Designing a Minibinder Against a Streptomyces Tail Terminator

We begin with a 68-residue minibinder that lays its second helix across the strands of its target, the tail terminator from Streptomyces, with support from its first helix. Every structure here is computed, and every verdict on binding comes from a prediction about the interface, with nothing measured.

The target: MSFLPDVVDGLARLLDEQDIGTYRPDGLYAEGETAITDTVMPEAPDRAIVLTAYPVQESATLTDTVLAVQVRTRAGPDPREAAALDDDVFAVLQSLGPRTFGSARVSLIYRFSAASLGTDANGRHERTSNYRVRAHRPHPRLE

The starting binder: SEAELARAAADLFEKTVARIKKLPPEVSARLLEMITDAQAEMPGENPFSNPKFVSKLMAFVEEAERNQ

Folding the sequences together gives this model.
Amino acid sequence: MSFLPDVVDGLARLLDEQDIGTYRPDGLYAEGETAITDTVMPEAPDRAIVLTAYPVQESATLTDTVLAVQVRTRAGPDPREAAALDDDVFAVLQSLGPRTFGSARVSLIYRFSAASLGTDANGRHERTSNYRVRAHRPHPRLE
Amino acid sequence: SEAELARAAADLFEKTVARIKKLPPEVSARLLEMITDAQAEMPGENPFSNPKFVSKLMAFVEEAERNQ
């Protein structure tokens, strides 16, 4: 059972399908790409969209759950580039309706908060956007 | 001065974010979310100018660093 990985994989593939970036879960990224990754901020390329998921609300008796997906965007030294990536992700993810990603049935995604994170050690600007994802998480002892 | 306090808050923000980014990814993400939540609750303000917020956040950051 891979609920959180399935959600991240599904969102990353959706962003790739919408030409927001390139998702290579088992490969390497070229210099000119916008990398979409799960959890790990890559050293290169400069342009990156990193998805980190973690649970927010879980129930011992219900399969309906809320999780967070934090989207970190990074680009070059111009802060408007990371902001544009952040906006591109928002356009795809905000109010996304029912979808199935592997074992996870997602009913709604919305951005809860967002902010600039300033620059990294290499002068590249970064932002973070925190999404809430409402989903059904199957469990053998629950229905 | 106001300008000096704003620069100190910006400096603390930058340093704290750098510390948070060195933590394990889930912990890092949760702590970055605390910052963004505070910004939303304090529109137009740097949350790092708020001593109550800073004290709360730093307690979590320090605890997380100890548990590495």

From the binder's first helix, Phe13 rests on target Leu117 and Lys21 pairs with target Glu126. Along the second, Glu26, Ala29, Arg30 and Glu33 gather around target Tyr54, while Thr36 and Asp37 hydrogen-bond to target Ser113. Each mutant is built from the best design so far, the incumbent, and compared with it.

1. Binder Glu26, Ala29 and Glu33 all touch target Tyr54, and Glu33 forms a salt bridge with target Arg132. Gain, loss or no change from glutamate 26 to arginine, alanine 29 to leucine and glutamate 33 to tryptophan? A predicted loss. No reliable pose emerges; added bulk or the missing bridge may matter, but we cannot single out one mutation.

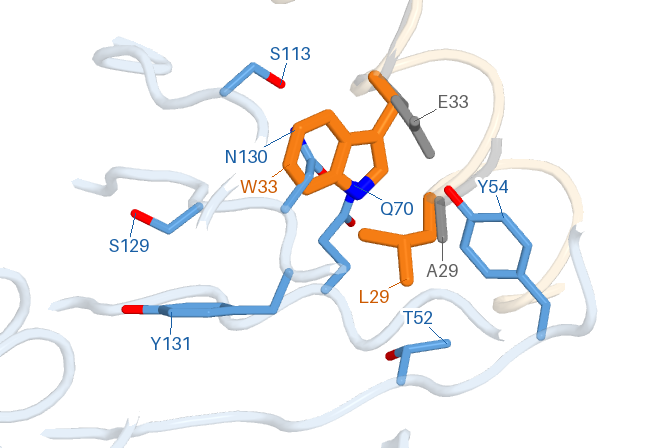
Glutamate 33 to tryptophan and alanine 29 to leucine, overlaid on the starting pose near target Tyr54, Gln70 and Asn130, with old side chains gray, new ones orange and target residues blue. These views use one predicted model apiece and draw its polar contacts as dashes; a bond that most other predictions lack is treated as absent in the text.

2. Binder Lys21 bridges to target Glu126, close to the like charge of target Arg72. Would you expect lysine 21 to glutamate to destabilise the complex? Yes, severely, in the prediction. The pose is uncertain, but repulsion from Glu126 plausibly outweighs any attraction to Arg72.

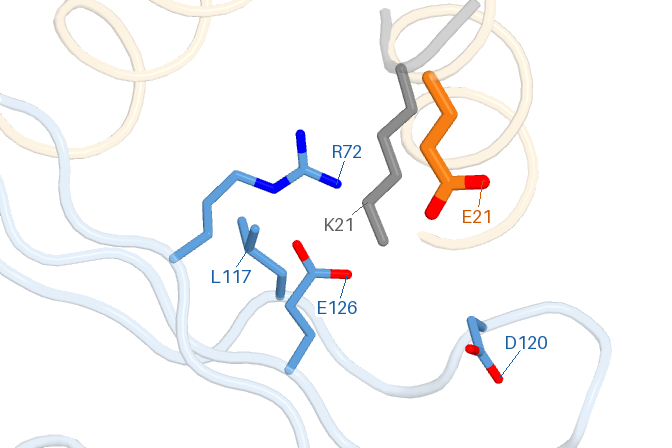
Lysine 21 to glutamate, overlaid on the starting pose near target Arg72 and Glu126.

3. Can lysine 21 to tryptophan, offering a ring in place of the bridge to target Glu126, out-bind the incumbent? No, it is predicted to fall short. It finds no convincing placement, which suggests that aromatic surface cannot replace the charge pair.

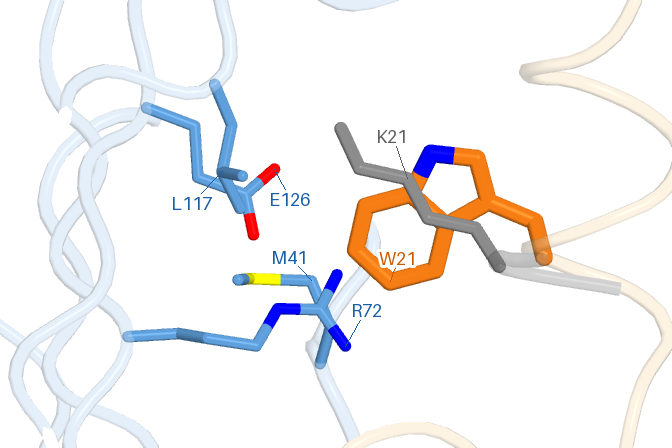
Lysine 21 to tryptophan, overlaid on the starting pose near target Met41, Arg72 and Glu126.

4. Binder Ala40, on the second helix, makes no lasting contact with the target. Gain, loss or no change from alanine 40 to glutamine? A predicted gain, and this becomes the incumbent. Gln40 lies against target Ser113 and hydrogen-bonds to the backbone of target Ala114, while binder Gln39 meets target Ala115. The longer polar side chain apparently reaches a strand that alanine cannot.

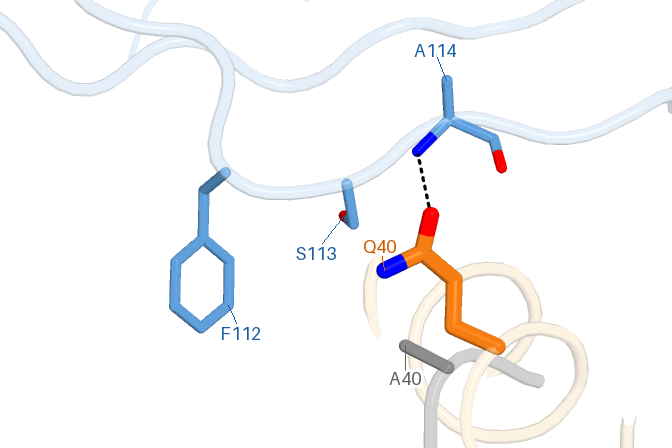
Alanine 40 to glutamine, with target Phe112, Ser113 and Ala114.

5. Binder Phe13 touches target Leu117, Lys21 pairs with target Glu126, and Ala29 nestles among target Thr52, Tyr54 and Gln70. Would phenylalanine 13 to serine, lysine 21 to glutamine and alanine 29 to glutamine together destabilise the complex? Yes, computed stability drops sharply. With three sites altered and no trustworthy pose, the cause stays open.

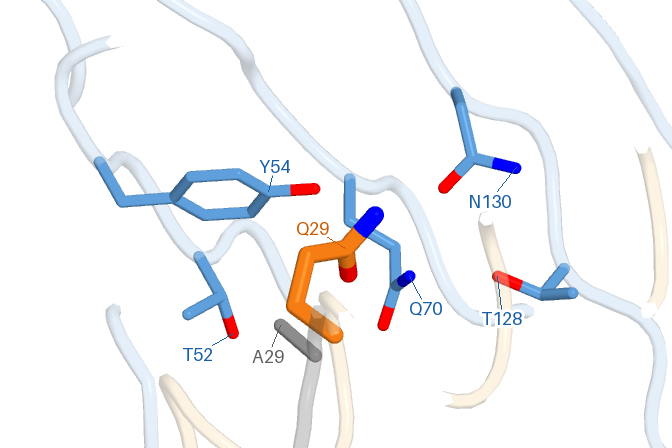
Alanine 29 to glutamine, overlaid on the earlier pose near target Thr52, Tyr54 and Gln70.

6. Binder Gln40 contacts target Ser113 and the Ala114 backbone. Can the glutamine 40 to aspartate mutant out-bind the incumbent? No, its predicted binding falls far short. No clear pose results; aspartate is shorter and cannot donate a side-chain hydrogen bond, so it probably loses the backbone link.

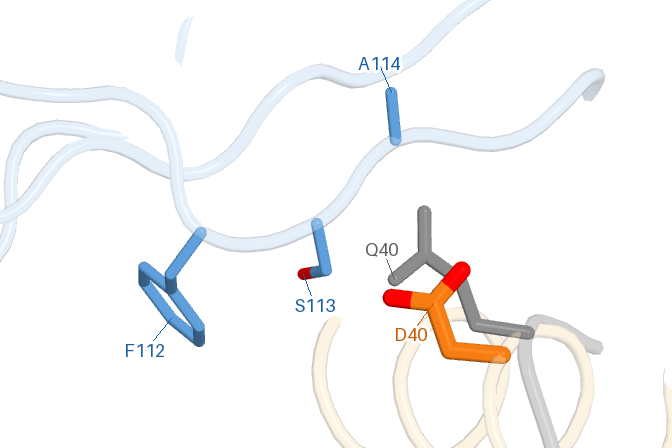
Glutamine 40 to aspartate, with target Phe112, Ser113 and Ala114.

7. Binder Phe13 leans on target Leu117. Does phenylalanine 13 to glutamine bring gain, loss or no change? A computed gain, and we carry it forward. Gln13 only grazes target Ser116 and Leu117, but binder Thr36 now packs against target Leu117 and Thr128. Removing the ring may let the second helix settle differently.

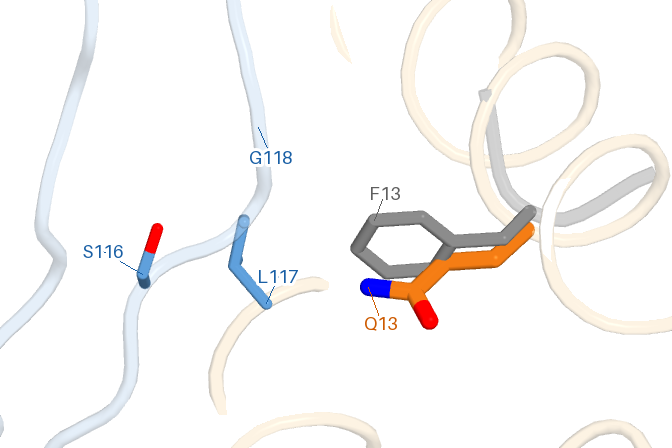
Phenylalanine 13 to glutamine, with target Ser116, Leu117 and Gly118.

8. Binder Ala29 fits against target Thr52, Tyr54 and Gln70, with a backbone hydrogen bond to the last. Should alanine 29 to leucine, on its own, destabilise the complex? Yes, the predicted destabilisation is large. The binder has no dependable pose, perhaps because leucine overfills this snug site.

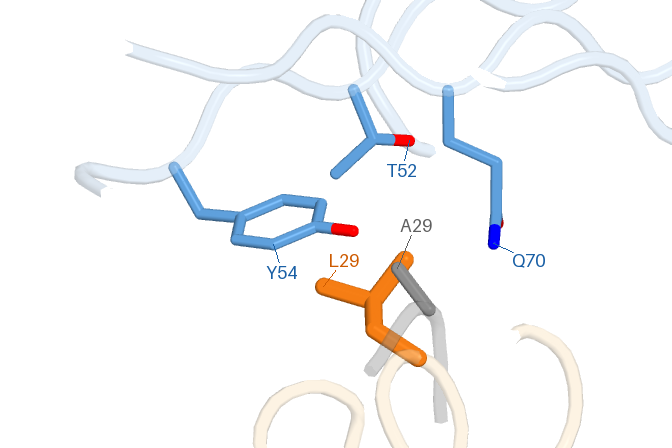
Alanine 29 to leucine, with target Thr52, Tyr54 and Gln70.

9. Return to binder Lys21 and its partner, target Glu126. Can lysine 21 to histidine beat the incumbent? No, it is expected to bind far more weakly. Its placement is unresolved, but histidine, short and mostly neutral, seems unlikely to sustain the salt bridge.

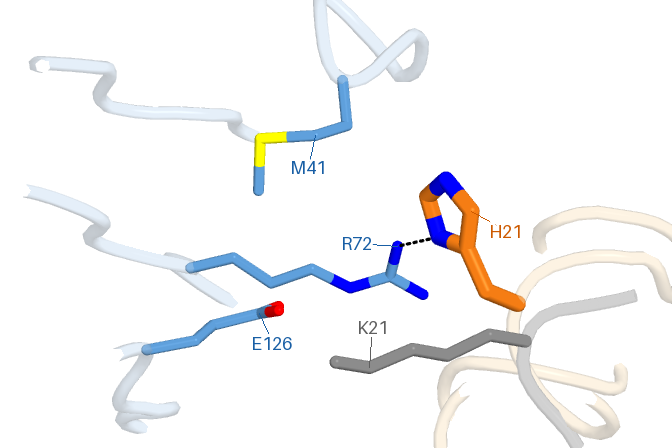
Lysine 21 to histidine, with target Met41, Arg72 and Glu126.

10. Gain, loss or no change from lysine 21 to leucine, at that same site beside target Glu126 and Arg72? A modelled loss. Leu21 packs against Arg72, but the bridge is gone, and amid other shifts binder Ala29 leaves target Thr52. Every replacement tried here removes the positive charge, the likeliest common cause.

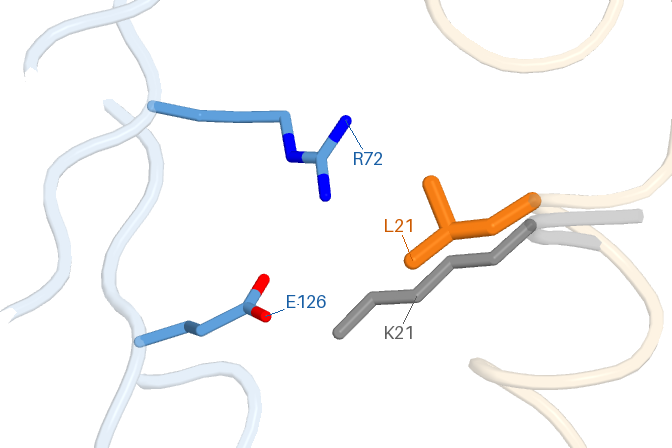
Lysine 21 to leucine, with target Arg72 and Glu126.

11. Binder Glu33 engages three target residues, hydrogen-bonding to Tyr54, touching Asn130 and pairing with Arg132. Would you expect glutamate 33 to serine to destabilise the complex? Yes, and greatly, by prediction. Ser33 merely brushes target Tyr54, Gln70 and Asn130, and binder Gln40 loses contacts with target Phe112 and Ser113. Serine looks too short for this position.

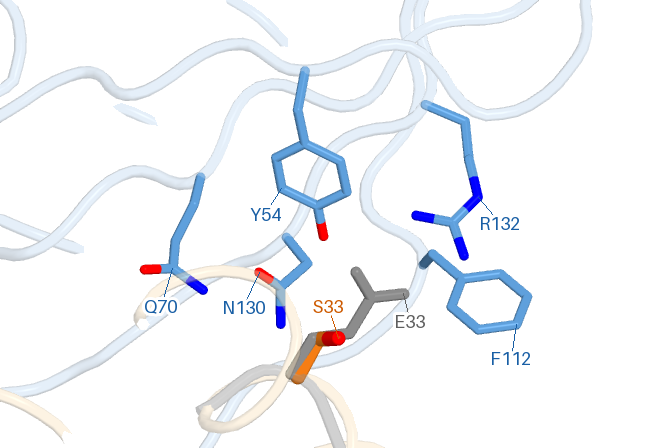
Glutamate 33 to serine, with target Tyr54, Asn130 and Arg132.

12. Binder Thr36 hydrogen-bonds to target Ser113 and Asn130 and touches target Ala115, Leu117 and Thr128. Can threonine 36 to alanine out-bind the incumbent? Yes, it is predicted to, and it takes over. Ala36 sits against target Ser113 and Ala114, and binder Gln13 gains a hydrogen bond to the backbone of target Ser116. A closer fit may be worth more than threonine's hydrogen bonds.

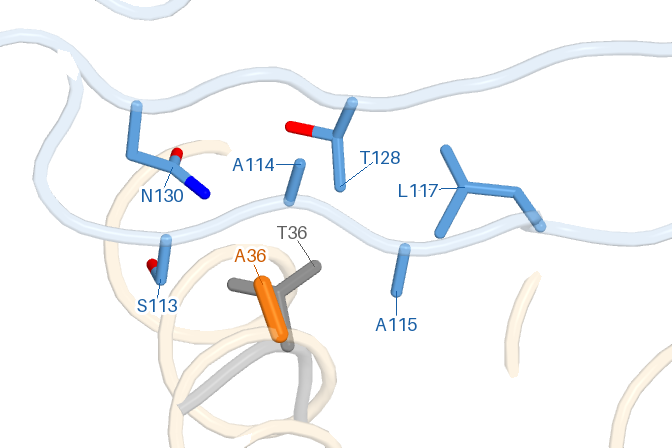
Threonine 36 to alanine, with target Ser113, Ala114 and Asn130.

13. Binder Ile35 hardly reaches target Leu117. Gain, loss or no change from isoleucine 35 to tryptophan? A large predicted loss. Trp35 does pack against Leu117, but despite other new contacts, binder Gln13 loses its bond to target Ser116 and binder Leu32 leaves target Arg72. The big ring may disturb how its neighbours sit.

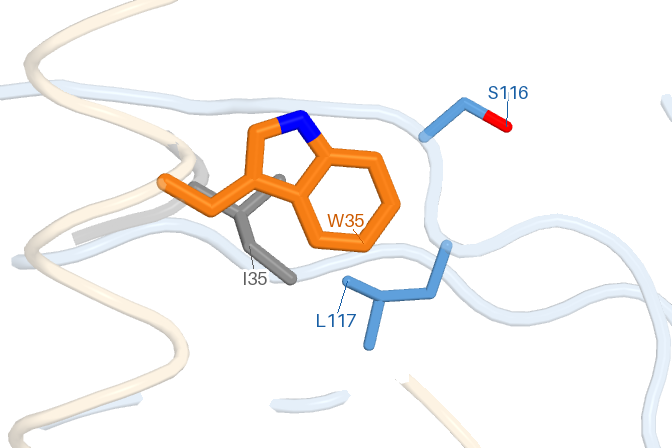
Isoleucine 35 to tryptophan, with target Ser116 and Leu117.

14. Binder Arg30 lies on target Tyr54 and hydrogen-bonds to the backbone of target Pro55. Would arginine 30 to leucine destabilise the complex? Yes, the modelled complex is much less stable. Leu30 still touches Tyr54, but the hydrogen bond disappears and binder Ala29 loses target Thr52. Arginine's polar tip appears to matter.

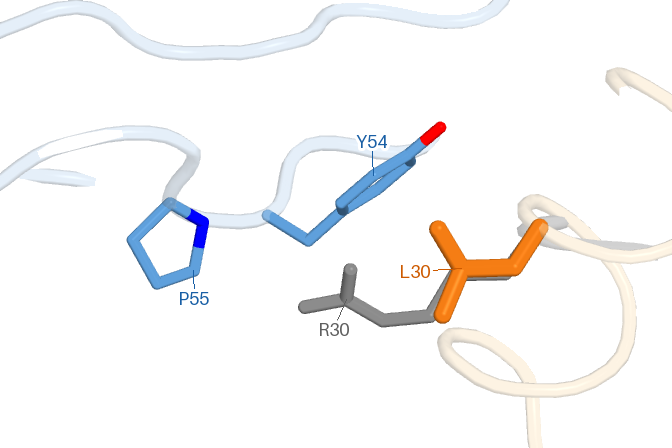
Arginine 30 to leucine, with target Tyr54 and Pro55.

15. Binder Glu33 still contacts target Tyr54, Asn130 and Arg132. Can glutamate 33 to tyrosine outdo the incumbent? No, computed binding is far weaker. Without a credible pose, we can only infer that a rigid, uncharged ring suits this spot poorly.

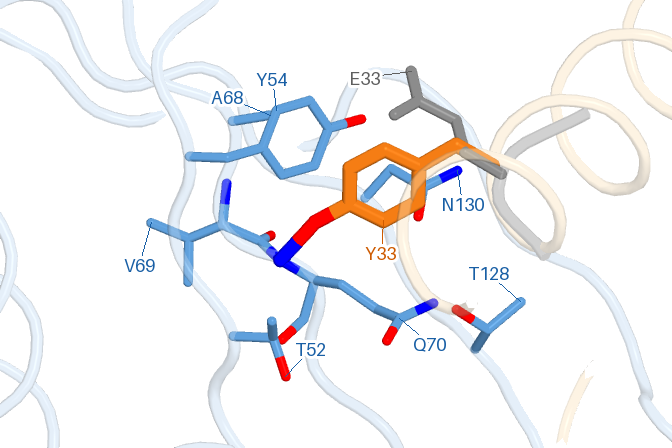
Glutamate 33 to tyrosine, with target Tyr54, Gln70 and Asn130.

16. Binder Ala29 sits by target Thr52 and Tyr54, Glu33 bridges to target Arg132, and Ile35 grazes target Leu117. Gain, loss or no change from alanine 29 to valine, glutamate 33 to lysine and isoleucine 35 to valine? A predicted gain, and all three are kept. Val29 adds packing against target Gln70, Lys33 lies along target Tyr54, Phe112 and Asn130, and Val35 brushes target Ala115 and Leu117. Better packing may offset the lost bridge, though no single mutation can claim the credit.

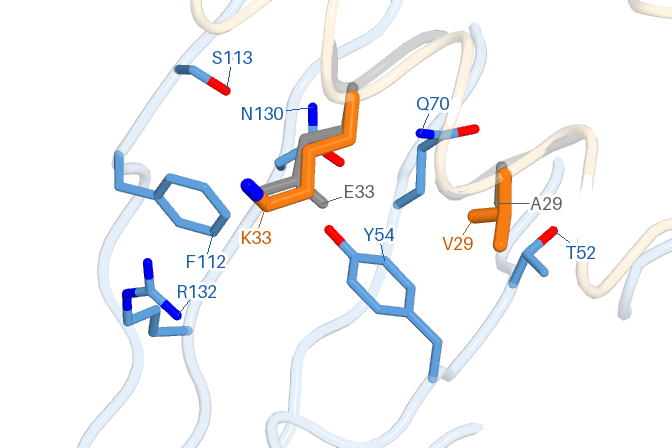
Glutamate 33 to lysine and alanine 29 to valine, with target Tyr54, Gln70, Phe112 and Asn130.

17. Binder Val29 occupies the site by target Tyr54, Val35 skims target Ala115 and Leu117, and Asp37 hydrogen-bonds to target Ser113. Would you expect valine 29 to proline, valine 35 to isoleucine and aspartate 37 to lysine to destabilise the complex? Yes, predicted stability falls steeply. The pose shifts: Pro29 moves to target Phe112 and Asn130, Ile35 meets Ala115, and Lys37 has no steady partner. Proline may distort the helix, but its effect is not isolated.

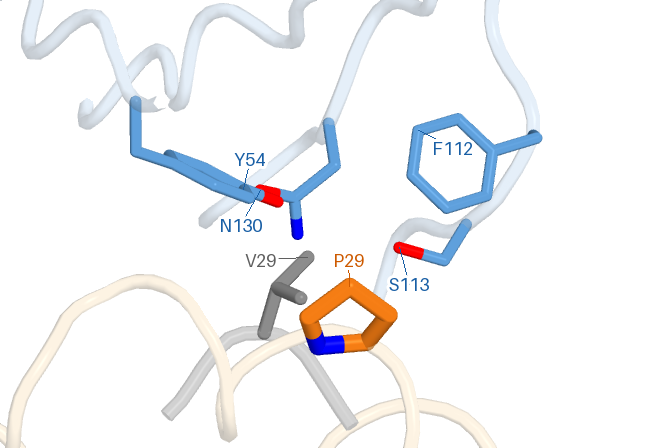
Valine 29 to proline, with the earlier binder overlaid on the mutant's pose near target Tyr54, Phe112 and Asn130.

18. Binder Lys33 rests on target Tyr54, Phe112 and Asn130. Can lysine 33 to methionine out-bind the incumbent? No, it is predicted to fall far short. Met33 touches the same residues, so the contacts do not explain the drop; the charged tip may contribute in some other way.

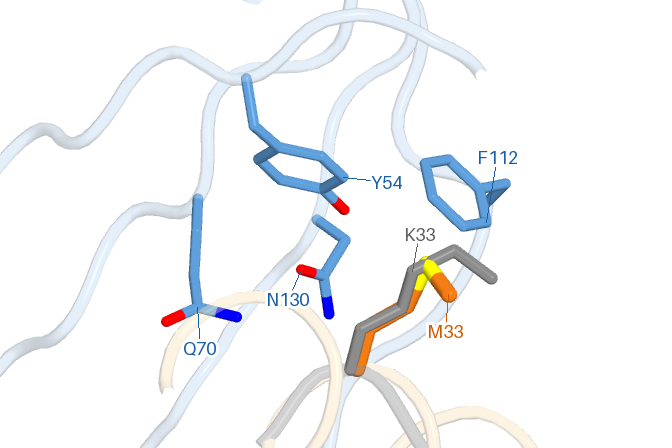
Lysine 33 to methionine, with target Tyr54, Phe112 and Asn130.

The best design overall is mutant 16, with a confidently modelled interface and far better predicted binding than the start. It carries Gln13, Val29, Lys33, Val35, Ala36 and Gln40.

Its sequence: SEAELARAAADLQEKTVARIKKLPPEVSVRLLKMVADAQQEMPGENPFSNPKFVSKLMAFVEEAERNQ

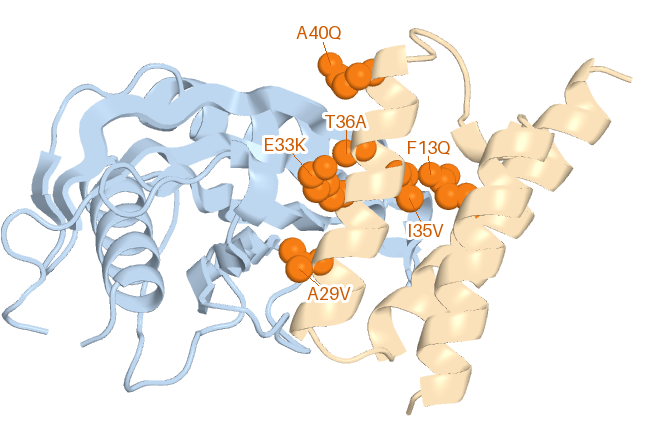
The whole final complex, with the target pale blue, the binder pale orange and side chains that differ from the start as orange spheres.

So what does this target want? On the binder's first helix, the predictions favor lysine at 21, paired with target Glu126, and glutamine at 13, beside the target's Ser116 backbone. On the second, they favor a compact alanine or valine at 29, arginine at 30 to reach the target's Pro55 backbone, and a long, flexible, charged side chain at 33, lysine in the best design. Further along, they favor a small alanine at 36 and glutamine at 40, both against target Ser113 and Ala114. Binder Leu32 and Asp37 also line the interface, though neither is tested alone.

The predictions argue against removing the positive charge at 21, and against leucine at 29 or 30, serine, tyrosine or methionine at 33, tryptophan at 35 and aspartate at 40. On these strands, they favor a close fit and well-placed polar groups over added hydrophobic bulk.